Interviewer: The target is a DUF6263 family protein from Flavobacteriaceae, possibly a single domain: MKNFFTLLLLVATTLACSQESILLRLHYNKGDKYVMLMDMKQDMGVGKMIMSMEMPMKVIAVNDGVYNSEMSFKRIKMDMEQAGVKVNYDSNLKEEDLDETAKMMVAQMKPMLETVLLTKTNVYGEVLDMQMIKGSGSVDQFASQTESVVCPKEAVTVGYSWTNEKDNNGMNISSTYTVKSIDSKVVVLEIKGDITGSSEGNLTGSLNIDKATGVPIKTHITMNFEVMGQKVLSEINMTMEKTI

The starting minibinder, 93 residues long, is: PSEEEEKEREERIEELLEELEEAIKELEKDPDNTKIKIKVLKIMAEASQYSLDTLDDMKKIIDEVENPKAKKDLNELWIFFLGLYIFFHVYMG

Modelled complex:
């Protein structure tokens, strides 16, 4: 019995490794709503800064495979304790309910919380255009963060690999994606990246793509780099979940 | 940005760096004073939003601090604001 079950499992795993091929394409419908949640832990040797963000997104138009989406910042939360000072900021609290150190962060967070971005994204996930339709800052500060993986034109199989490059304010990030698995609902990518230019380092991570929509629904990244002589260790977790 | 907007920006940065120097003198006299630390934190929070060059200028001021407790605390705060700058300009930008 156990030996027969072991043999069946080996056969099944061989058949499961046969050559499923998928064309990775982003598919949105007009009126689709998503929420992106981001959690970041950043360690620079003297303590941790913990950030959380809630960013709703709505697809407002679909034009020949180009998606127009509005994105905003609904909640920003920051926690840190260093030098005997504790900051526990939460944009969902009224200013009178914040302690003194959190109140000082209100002015720093307010421009972000007032921002509405309009992006144009193609079916590969490439950002073609981005505008700040509300807010007072420069759109350039958001250019590289609204683009996740840019998928290849070819269909992919397990083990297929490709590289995307970004330049973020002189920091060049070369990310290599490798297809780790394709199941009935999710394509899992492994991420390995090199950081060069104004900073040097690396990143590793994983990305789950919803098989039906091509949406990157879960991302986990660990980054290790150096800025102004400080080692930075960051762990970033993002989810993108469809709402009504 | 206009030439006038750039001049106002530069003047505000200089004002903040001067305010930082004065607040640090207060901190050196009473390094465990939470009210003075919060005052320093407010100055550094506004100044650090401008640029990495401003963060570097803040570091130069901190490097000249003699009281070892104050210097340690100021370096930790500086590292925090560098980290916040990275968040807004690397991860969000």
């Amino acid at each position: 019995m156990k030996n027969f079950f072991t043999l069946l499992l080996l056969v099944a795993t061989t058949l499961a490794c046969s050559q499923e091929s998928i064309l990775l394409r982003l598919h949105y419908n007009k009126g689709d709503k998503y929420v992106m949640l981001m959690d970041m832990k950043q360690d620079m040797g003297v303590g941790k800064m913990i950030m959380s963000m809630e960013m709703p997104m709505k697809v407002i138009a679909v034009n020949d495979g180009v998606y127009n989406s509005e994105m905003s910042f609904k909640r920003i939360k920051m926690d840190m304790e260093q030098a005997g000072v504790k900051v526990n900021y939460d944009s969902n609290l009224k200013e009178e309910d914040l302690d003194e150190t959190a109140k000082m962060m209100v002015a720093q967070m307010k421009p972000m919380l007032e921002t509405v971005l309009l992006t144009k994204t193609n079916v590969y996930g490439e950002v073609l255009d981005m505008q700040m339709i509300k807010g007072s800052g420069s759109v350039d500060q958001f250019a590289s963060q609204t683009e996740s993986v840019v998928c290849p034109k070819e269909a992919v199989t397990v083990g297929y690999s490709w590289t995307n490059e970004k330049d973020n304010n002189g920091m060049n990030i070369s990310s290599t994606y490798t297809v780790k698995s394709i199941d009935s609902k999710v394509v899992v990518l492994e991420i390995k990246g090199d950081i060069t230019g104004s900073s040097e380092g690396n990143l590793t991570g994983s990305l789950n793509i919803d098989k039906a929509t091509g949406v990157p629904i879960k991302t986990h990244i660990t980054m290790n780099f150096e800025v102004m002589g400080q080692k930075v260790l960051s762990e970033i977790n993002m989810t993108m979940e469809k709402t009504i | 940005p206009s030439e006038e907007e750039e001049k106002e920006r530069e003047e505000r940065i200089e004002e903040l760096l001067e305010e930082l120097e004065e607040a640090i003198k207060e901190l050196e006299k009473d390094p465990d004073n939470t009210k003075i630390k919060i005052k320093v934190l407010k100055i550094m929070a506004e100044a650090s939003q401008y640029s990495l060059d401003t963060l570097d200028d803040m570091k130069k001021i901190i490097d000249e601090v003699e009281n070892p407790k104050a210097k340690k605390d100021l370096n930790e705060l500086w590292i925090f604001f560098l980290g916040l700058y990275i968040f807004f300009h690397v991860y969000m930008g």

Where do they meet?

Designer: At a methionine-rich surface of target strands, helices and loops. The binder's fourth helix makes most contacts, helped by its second and third. Every structure and outcome here is a computed prediction, with nothing measured experimentally.

Interviewer: What do Asn75Asp and Gly83His do to the binder?

Designer: Asn75 has no steady contact, while Gly83's backbone hydrogen-bonds to target Gln42. The pair is expected to reduce affinity. His83 hydrogen-bonds to Gln42 and touches target Met44, but binder Ala45 and Leu84 lose contacts, possibly offsetting that gain.

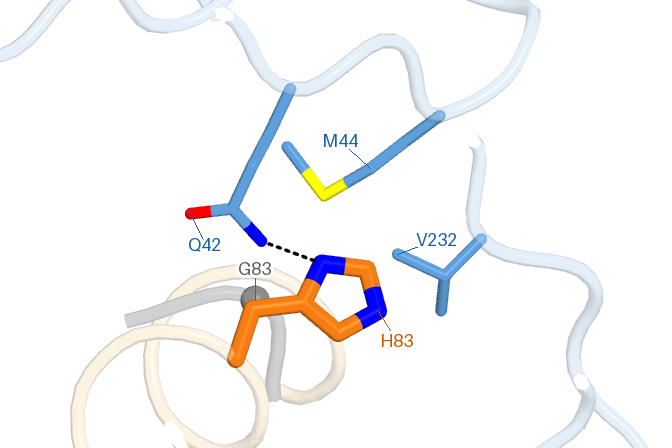
Gly83His near target Gln42, Met44 and Val232, with the old residue gray, the new orange and the target blue. In every panel, a dashed line is a polar contact in that particular model; the discussion ignores those that don't recur across predictions.

Interviewer: And Gly83His with Glu14Lys?

Designer: Glu14 is also off the interface. This is a poorer predicted binder. His83 additionally reaches target Met49 and Met80, but binder Phe80, Leu82 and Leu84 lose methionine contacts, so its bulk may displace neighbors.

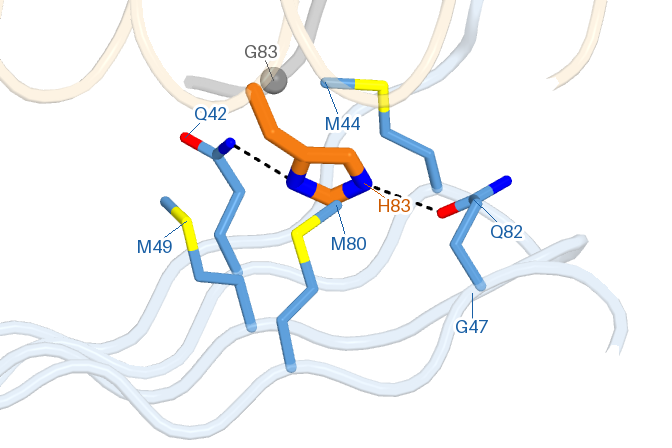
Gly83His near target Gln42, Met44, Met49 and Met80.

Interviewer: What about Gly83His with Glu21Lys?

Designer: Glu21 likewise lacks a steady contact. The combination is predicted to be harmless, with no clear gain, so the starting sequence remains the working design. His83 sits much as before, and the contacts don't explain the different outcome.

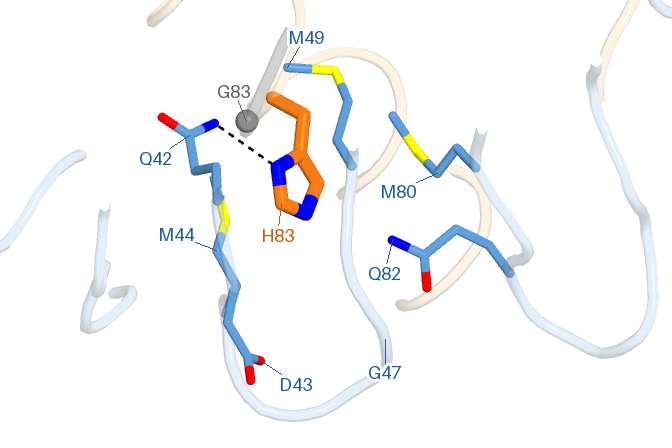
Gly83His near target Gln42, Asp43, Met44, Met49 and Met80.

Interviewer: How do Gln49His and Leu52Phe fare?

Designer: Gln49 rests against target Gln108, and Leu52 against target Met228. Together the changes are expected to enhance affinity, and both enter the working design. His49 hydrogen-bonds to the backbone of target Ala107, Phe52 only grazes Gln108, and binder Phe80 gains target Met105. The new bond may help, though neither change is isolated.

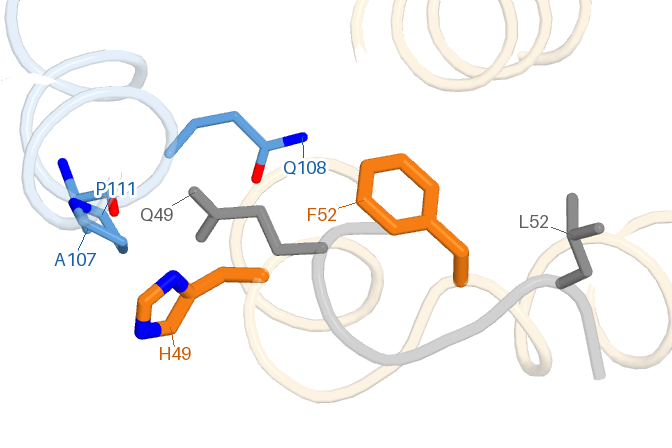
Gln49His and Leu52Phe near target Ala107, Gln108 and Pro111, with the old binder laid onto the new pose.

Interviewer: Next come Phe80Val, Phe87Trp, Tyr91Met and Gly93Val.

Designer: Both phenylalanines lie among target methionines. Tyr91 fits against target Met40, Phe225 and Ile236, hydrogen-bonding to Gln42 and Ser234, and Gly93's backbone bonds to target Gln141 and Ser144. The set is predicted to be damaging. Val80 loses target Met78 and Met105, Trp87 keeps its methionines, and Met91 and Val93 shift. Losing the tyrosine's hydroxyl bonds plausibly contributes.

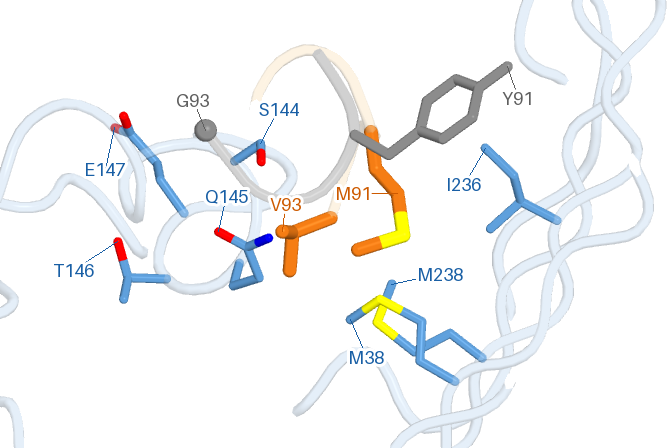
Tyr91Met and Gly93Val near target Met38, Ser144, Ile236 and Met238.

Interviewer: What about His49Tyr, Trp78Arg, Leu82Asp and Tyr91His?

Designer: His49 bonds to target Ala107, Trp78 and Leu82 cover target Met228 and Gln230, and Tyr91 sits as described. Affinity is expected to fall sharply, and the pose changes. Tyr49 moves to target Pro111, Arg78 hardly reaches Met228, Asp82 meets Val227, and His91 touches only Met238. Charges probably suit this greasy surface poorly.

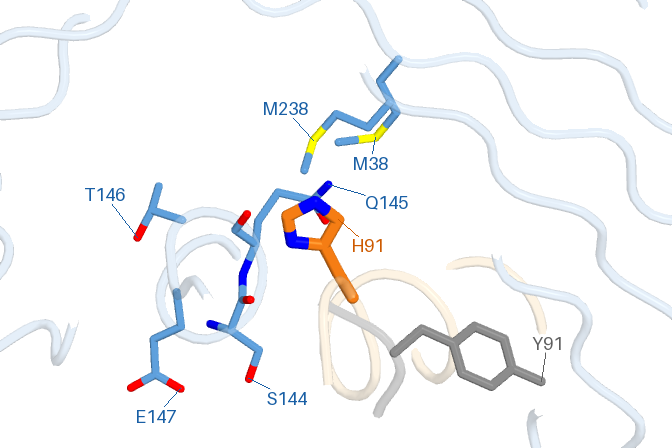
Tyr91His near target Met38, Gln145 and Met238, with the old binder laid onto the new pose.

Interviewer: And Asp73Phe with Ile79Ser?

Designer: Asp73 touches target Ala83, while Ile79 nestles against target Met44, Val46 and Gln230. This is a much poorer predicted binder. Phe73 scarcely meets Ala83, and Ser79 hydrogen-bonds to Gln230 but abandons the hydrophobic contacts, probably a poor trade. Binder Lys37 also loses its hold.

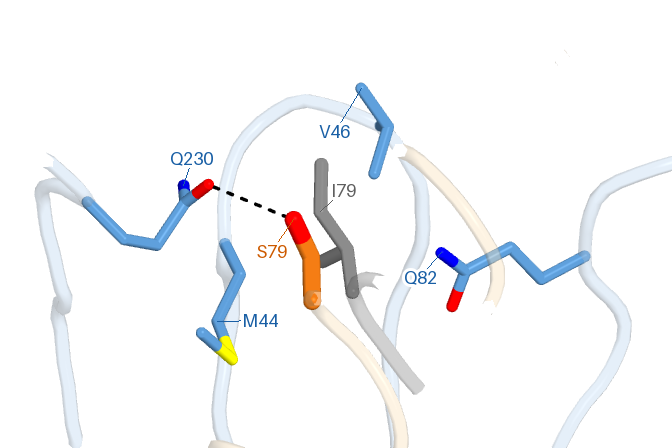
Ile79Ser near target Met44, Val46, Gln82 and Gln230.

Interviewer: What happens with Lys37Gln and Leu84Met?

Designer: Lys37 bonds to the backbone of target Ala83 and leans on Val85, while Leu84 touches target Met49 and Met51. The result is expected to be a weaker binder. Met84 adds target Met78 and Met109, but Gln37 holds nothing steadily, and binder Lys42 loses its salt bridge to target Glu100. Those polar losses may outweigh the added packing.

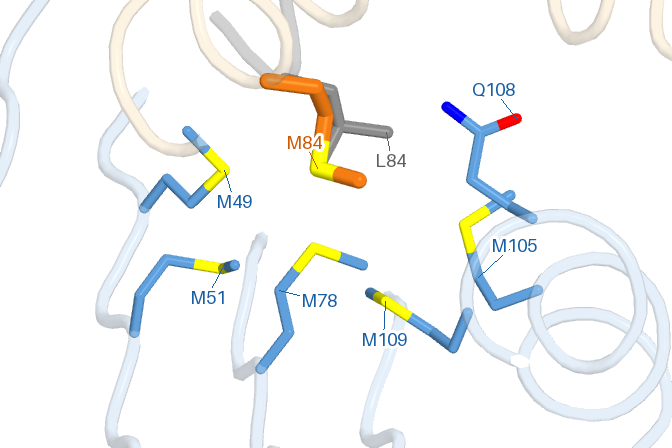
Leu84Met near target Met49, Met51, Met78 and Met109.

Interviewer: Consider Leu41Ile, His49Trp, Leu77Phe and Ile86Val.

Designer: On the target, Leu41 touches Thr101 and Met104, His49 Ala107, Leu77 Ala83 and Val85, and Ile86 a patch including Met44, Phe225 and Val227. These changes are predicted to be harmful. Ile41 and Phe77 stay packed, but Trp49 exchanges the hydrogen bond for contact with target Gln108 and Met112, and the shorter Val86 keeps only Phe225. Either loss could matter.

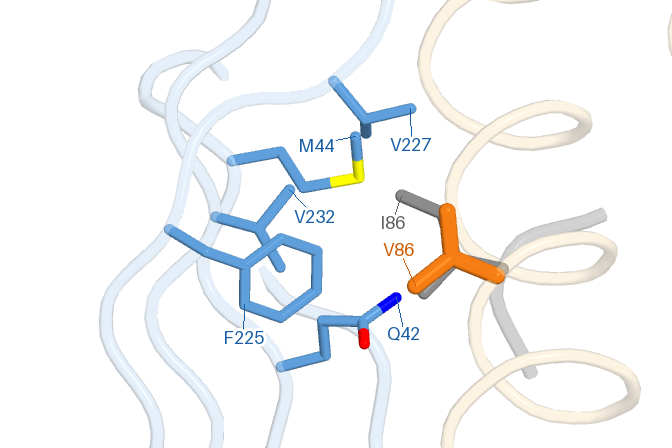
Ile86Val near target Gln42, Met44, Phe225, Val227 and Val232.

Interviewer: How about Ile38Met and Glu76Lys?

Designer: Ile38 lies against target Glu100 and Thr101. Glu76 touches target Val46 and bonds to Gln82 and the Ala83 backbone. Predicted affinity drops. Met38 keeps only Thr101, and both Lys76 and binder Lys37 lack the Ala83 bond. Reversing the charge may unsettle that loop contact.

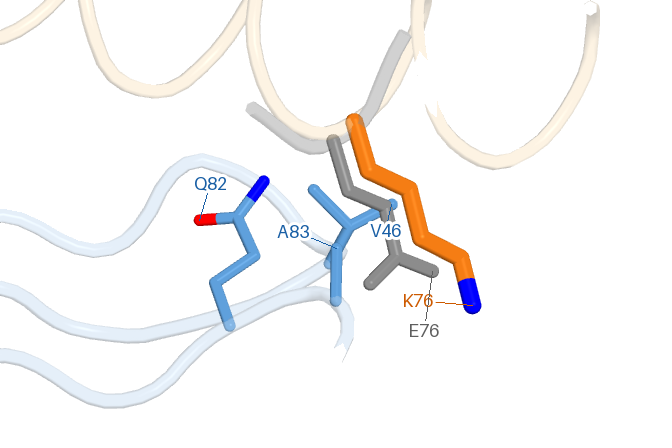
Glu76Lys near target Val46, Gln82 and Ala83.

Interviewer: And Asp73Gly with Phe80Val?

Designer: Asp73 touches target Ala83, and Phe80 spans target Met49, Met78, Met80 and Met105. The pair makes a poorer predicted binder. Gly73 merely brushes Ala83, and Val80 reaches just target Met80 and Gln82. Valine seems too small here, and glycine may loosen the helix.

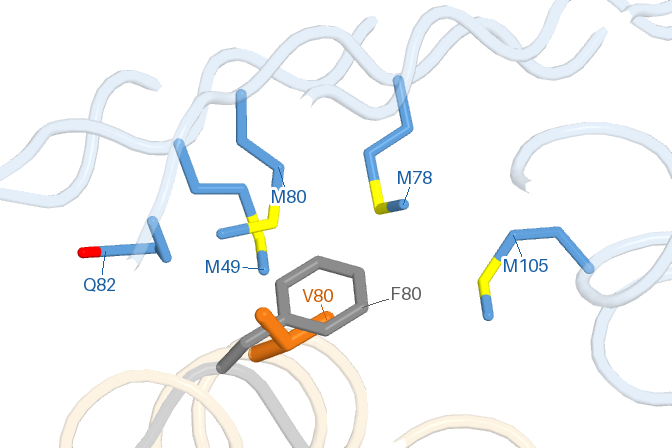
Phe80Val near target Met49, Met78, Met80, Gln82 and Met105.

Interviewer: What about Phe80Leu with Phe88Ser?

Designer: Phe80 sits in that cluster, and Phe88 lies on target Met109 and Met112. The changes are expected to reduce affinity. Leu80 retains only target Met80, and Ser88 makes glancing contacts. Flexible methionines mold well around aromatic rings, so either missing ring could be responsible.

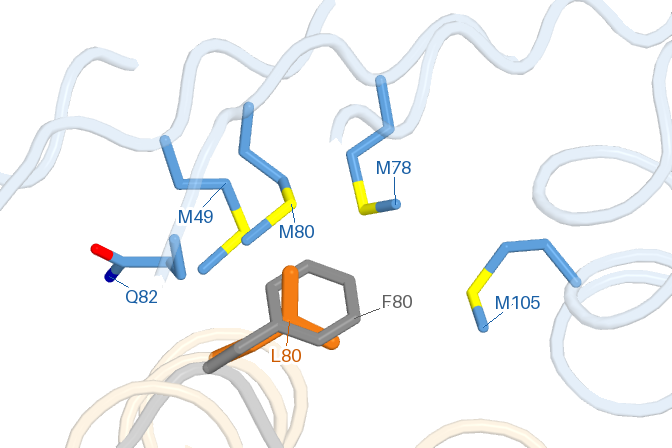
Phe80Leu near target Met49, Met78, Met80 and Met105.

Interviewer: Then Leu82Pro and Tyr91Leu?

Designer: Leu82 contacts target Met44, Met228 and Gln230, while Tyr91 combines packing with hydrogen bonds. This round is predicted to be damaging. Pro82 touches only target Val227, and Leu91 keeps Met223 and Ile236 without the bonds. Proline may also distort the helix.

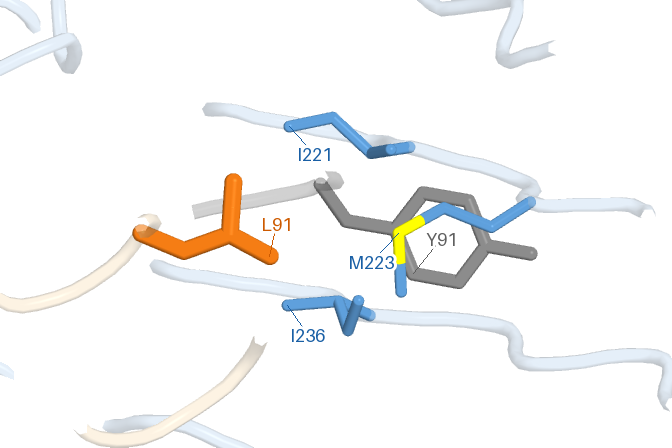
Tyr91Leu near target Ile221, Met223 and Ile236, with the old binder laid onto the new pose.

Interviewer: What do Leu77Lys and Phe80Ile do?

Designer: Leu77 covers target Ala83 and Val85, beside Phe80's cluster. The outcome is expected to be a far weaker binder. Lys77 turns to target Met104, Ile80 keeps only Met80 and Met105, and binder Lys37 lets go. A charge beside a less well filled pocket may account for it.

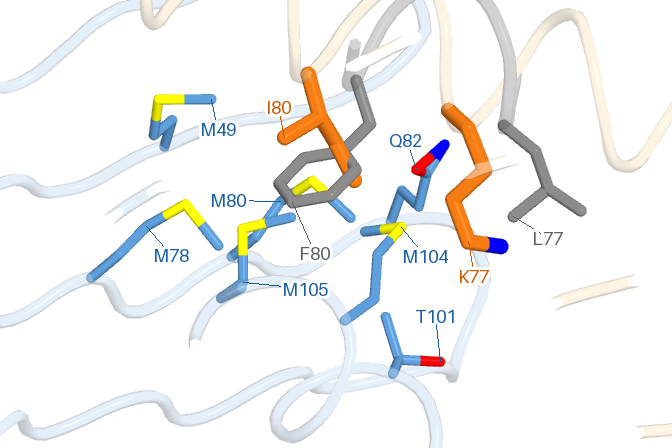
Phe80Ile and Leu77Lys near target Met49, Met78, Met80, Met104 and Met105.

Interviewer: And Asp63Asn with Val90Leu?

Designer: Asp63 has no steady contact. Val90 touches target Met171 and bonds through its backbone to Asn168. The pair is predicted to be tolerated, without gain, and isn't kept. Leu90 loses that bond but adds target Phe225, perhaps an even exchange.

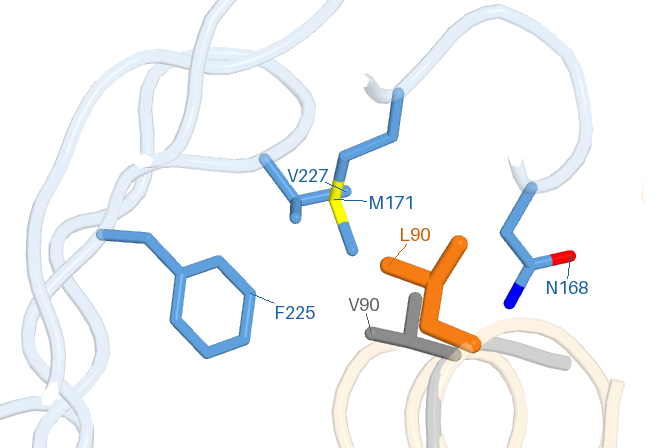
Val90Leu near target Asn168, Met171, Phe225 and Val227.

Interviewer: What about Pro31Leu, Thr34Glu, Phe81Gly and Gly83His?

Designer: Pro31 is off the interface, Thr34 and Phe81 skim target Gly84 and Gln108 respectively, and Gly83 bonds to target Gln42. This is a far better predicted binder and becomes the working design. Leu31 and Gly81 make no steady contact, and Glu34 brushes target Val85. His83 hydrogen-bonds to Gln42 and packs against target Met44, Met49 and Met80. Similar contacts bring no gain in earlier rounds, so any benefit presumably depends on the other changes, old or new. Removing Phe81 might let the helix settle, but that isn't isolated.

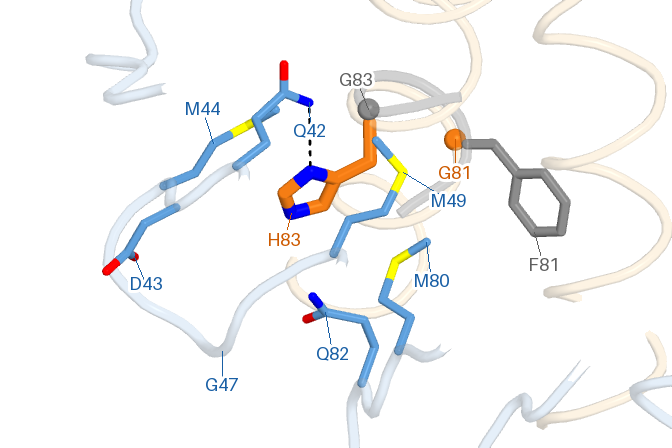
Gly83His and Phe81Gly near target Gln42, Met44, Met49 and Met80.

Interviewer: How do Leu41Trp and Phe88Leu fare?

Designer: Leu41 touches target Val85 and Met104, and Phe88 target Met109 and Met112. Together the changes are predicted to be very harmful. Trp41 reaches more widely and bonds to the backbone of target Thr101, but Leu88 hardly meets Met112. As with Ser88, the missing ring may be costly, or tryptophan may crowd the interface.

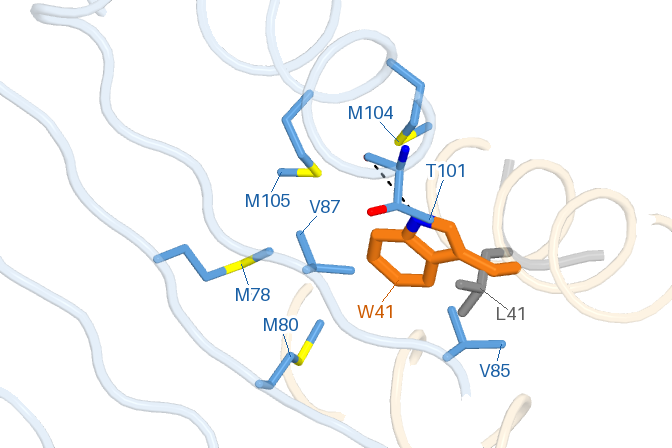
Leu41Trp near target Met80, Val85, Val87, Thr101, Met104 and Met105.

Interviewer: Which design is best overall?

Designer: The one carrying Pro31Leu, Thr34Glu, Gln49His, Leu52Phe, Phe81Gly and Gly83His. It is expected to be a much stronger binder than the start, with a confidently predicted interface: PSEEEEKEREERIEELLEELEEAIKELEKDLDNEKIKIKVLKIMAEASHYSFDTLDDMKKIIDEVENPKAKKDLNELWIFGLHLYIFFHVYMG

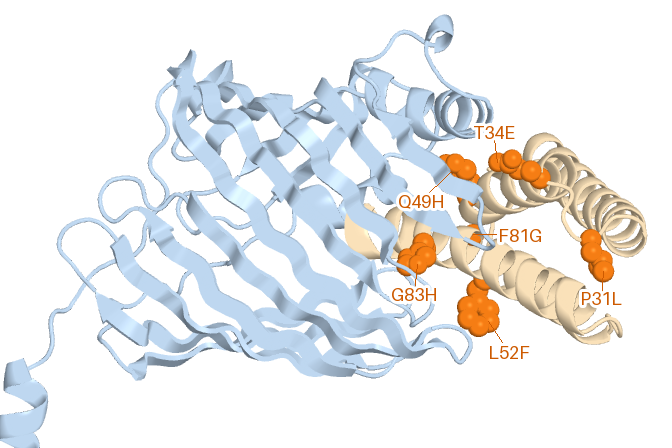
The final complex, with the target pale blue, the binder pale orange and side chains differing from the start as orange spheres.

Interviewer: So what does this target want?

Designer: The predictions favor a hydrophobic helix face against its methionines, with phenylalanine at binder positions 80, 87 and 88. They favor Tyr91, whose ring packs while its hydroxyl bonds to target Gln42 and Ser234. Binder Leu77, Trp78, Ile79, Leu82 and Ile86 supply the surrounding nonpolar bulk, while position 90 accepts valine or leucine.

Around the edge, they favor polar anchors: binder Lys37 and Glu76 to the target's Ala83 backbone, Lys42 to target Glu100, and His49, which ends up bonded to target Gln108. His83 against target Gln42 and Met44 is favored only in the right company.

They disfavor shrinking the aromatics, putting charges or proline on the hydrophobic face, and sacrificing those anchors for extra contact. Because every round combines changes, these preferences are inferences from groups of changes.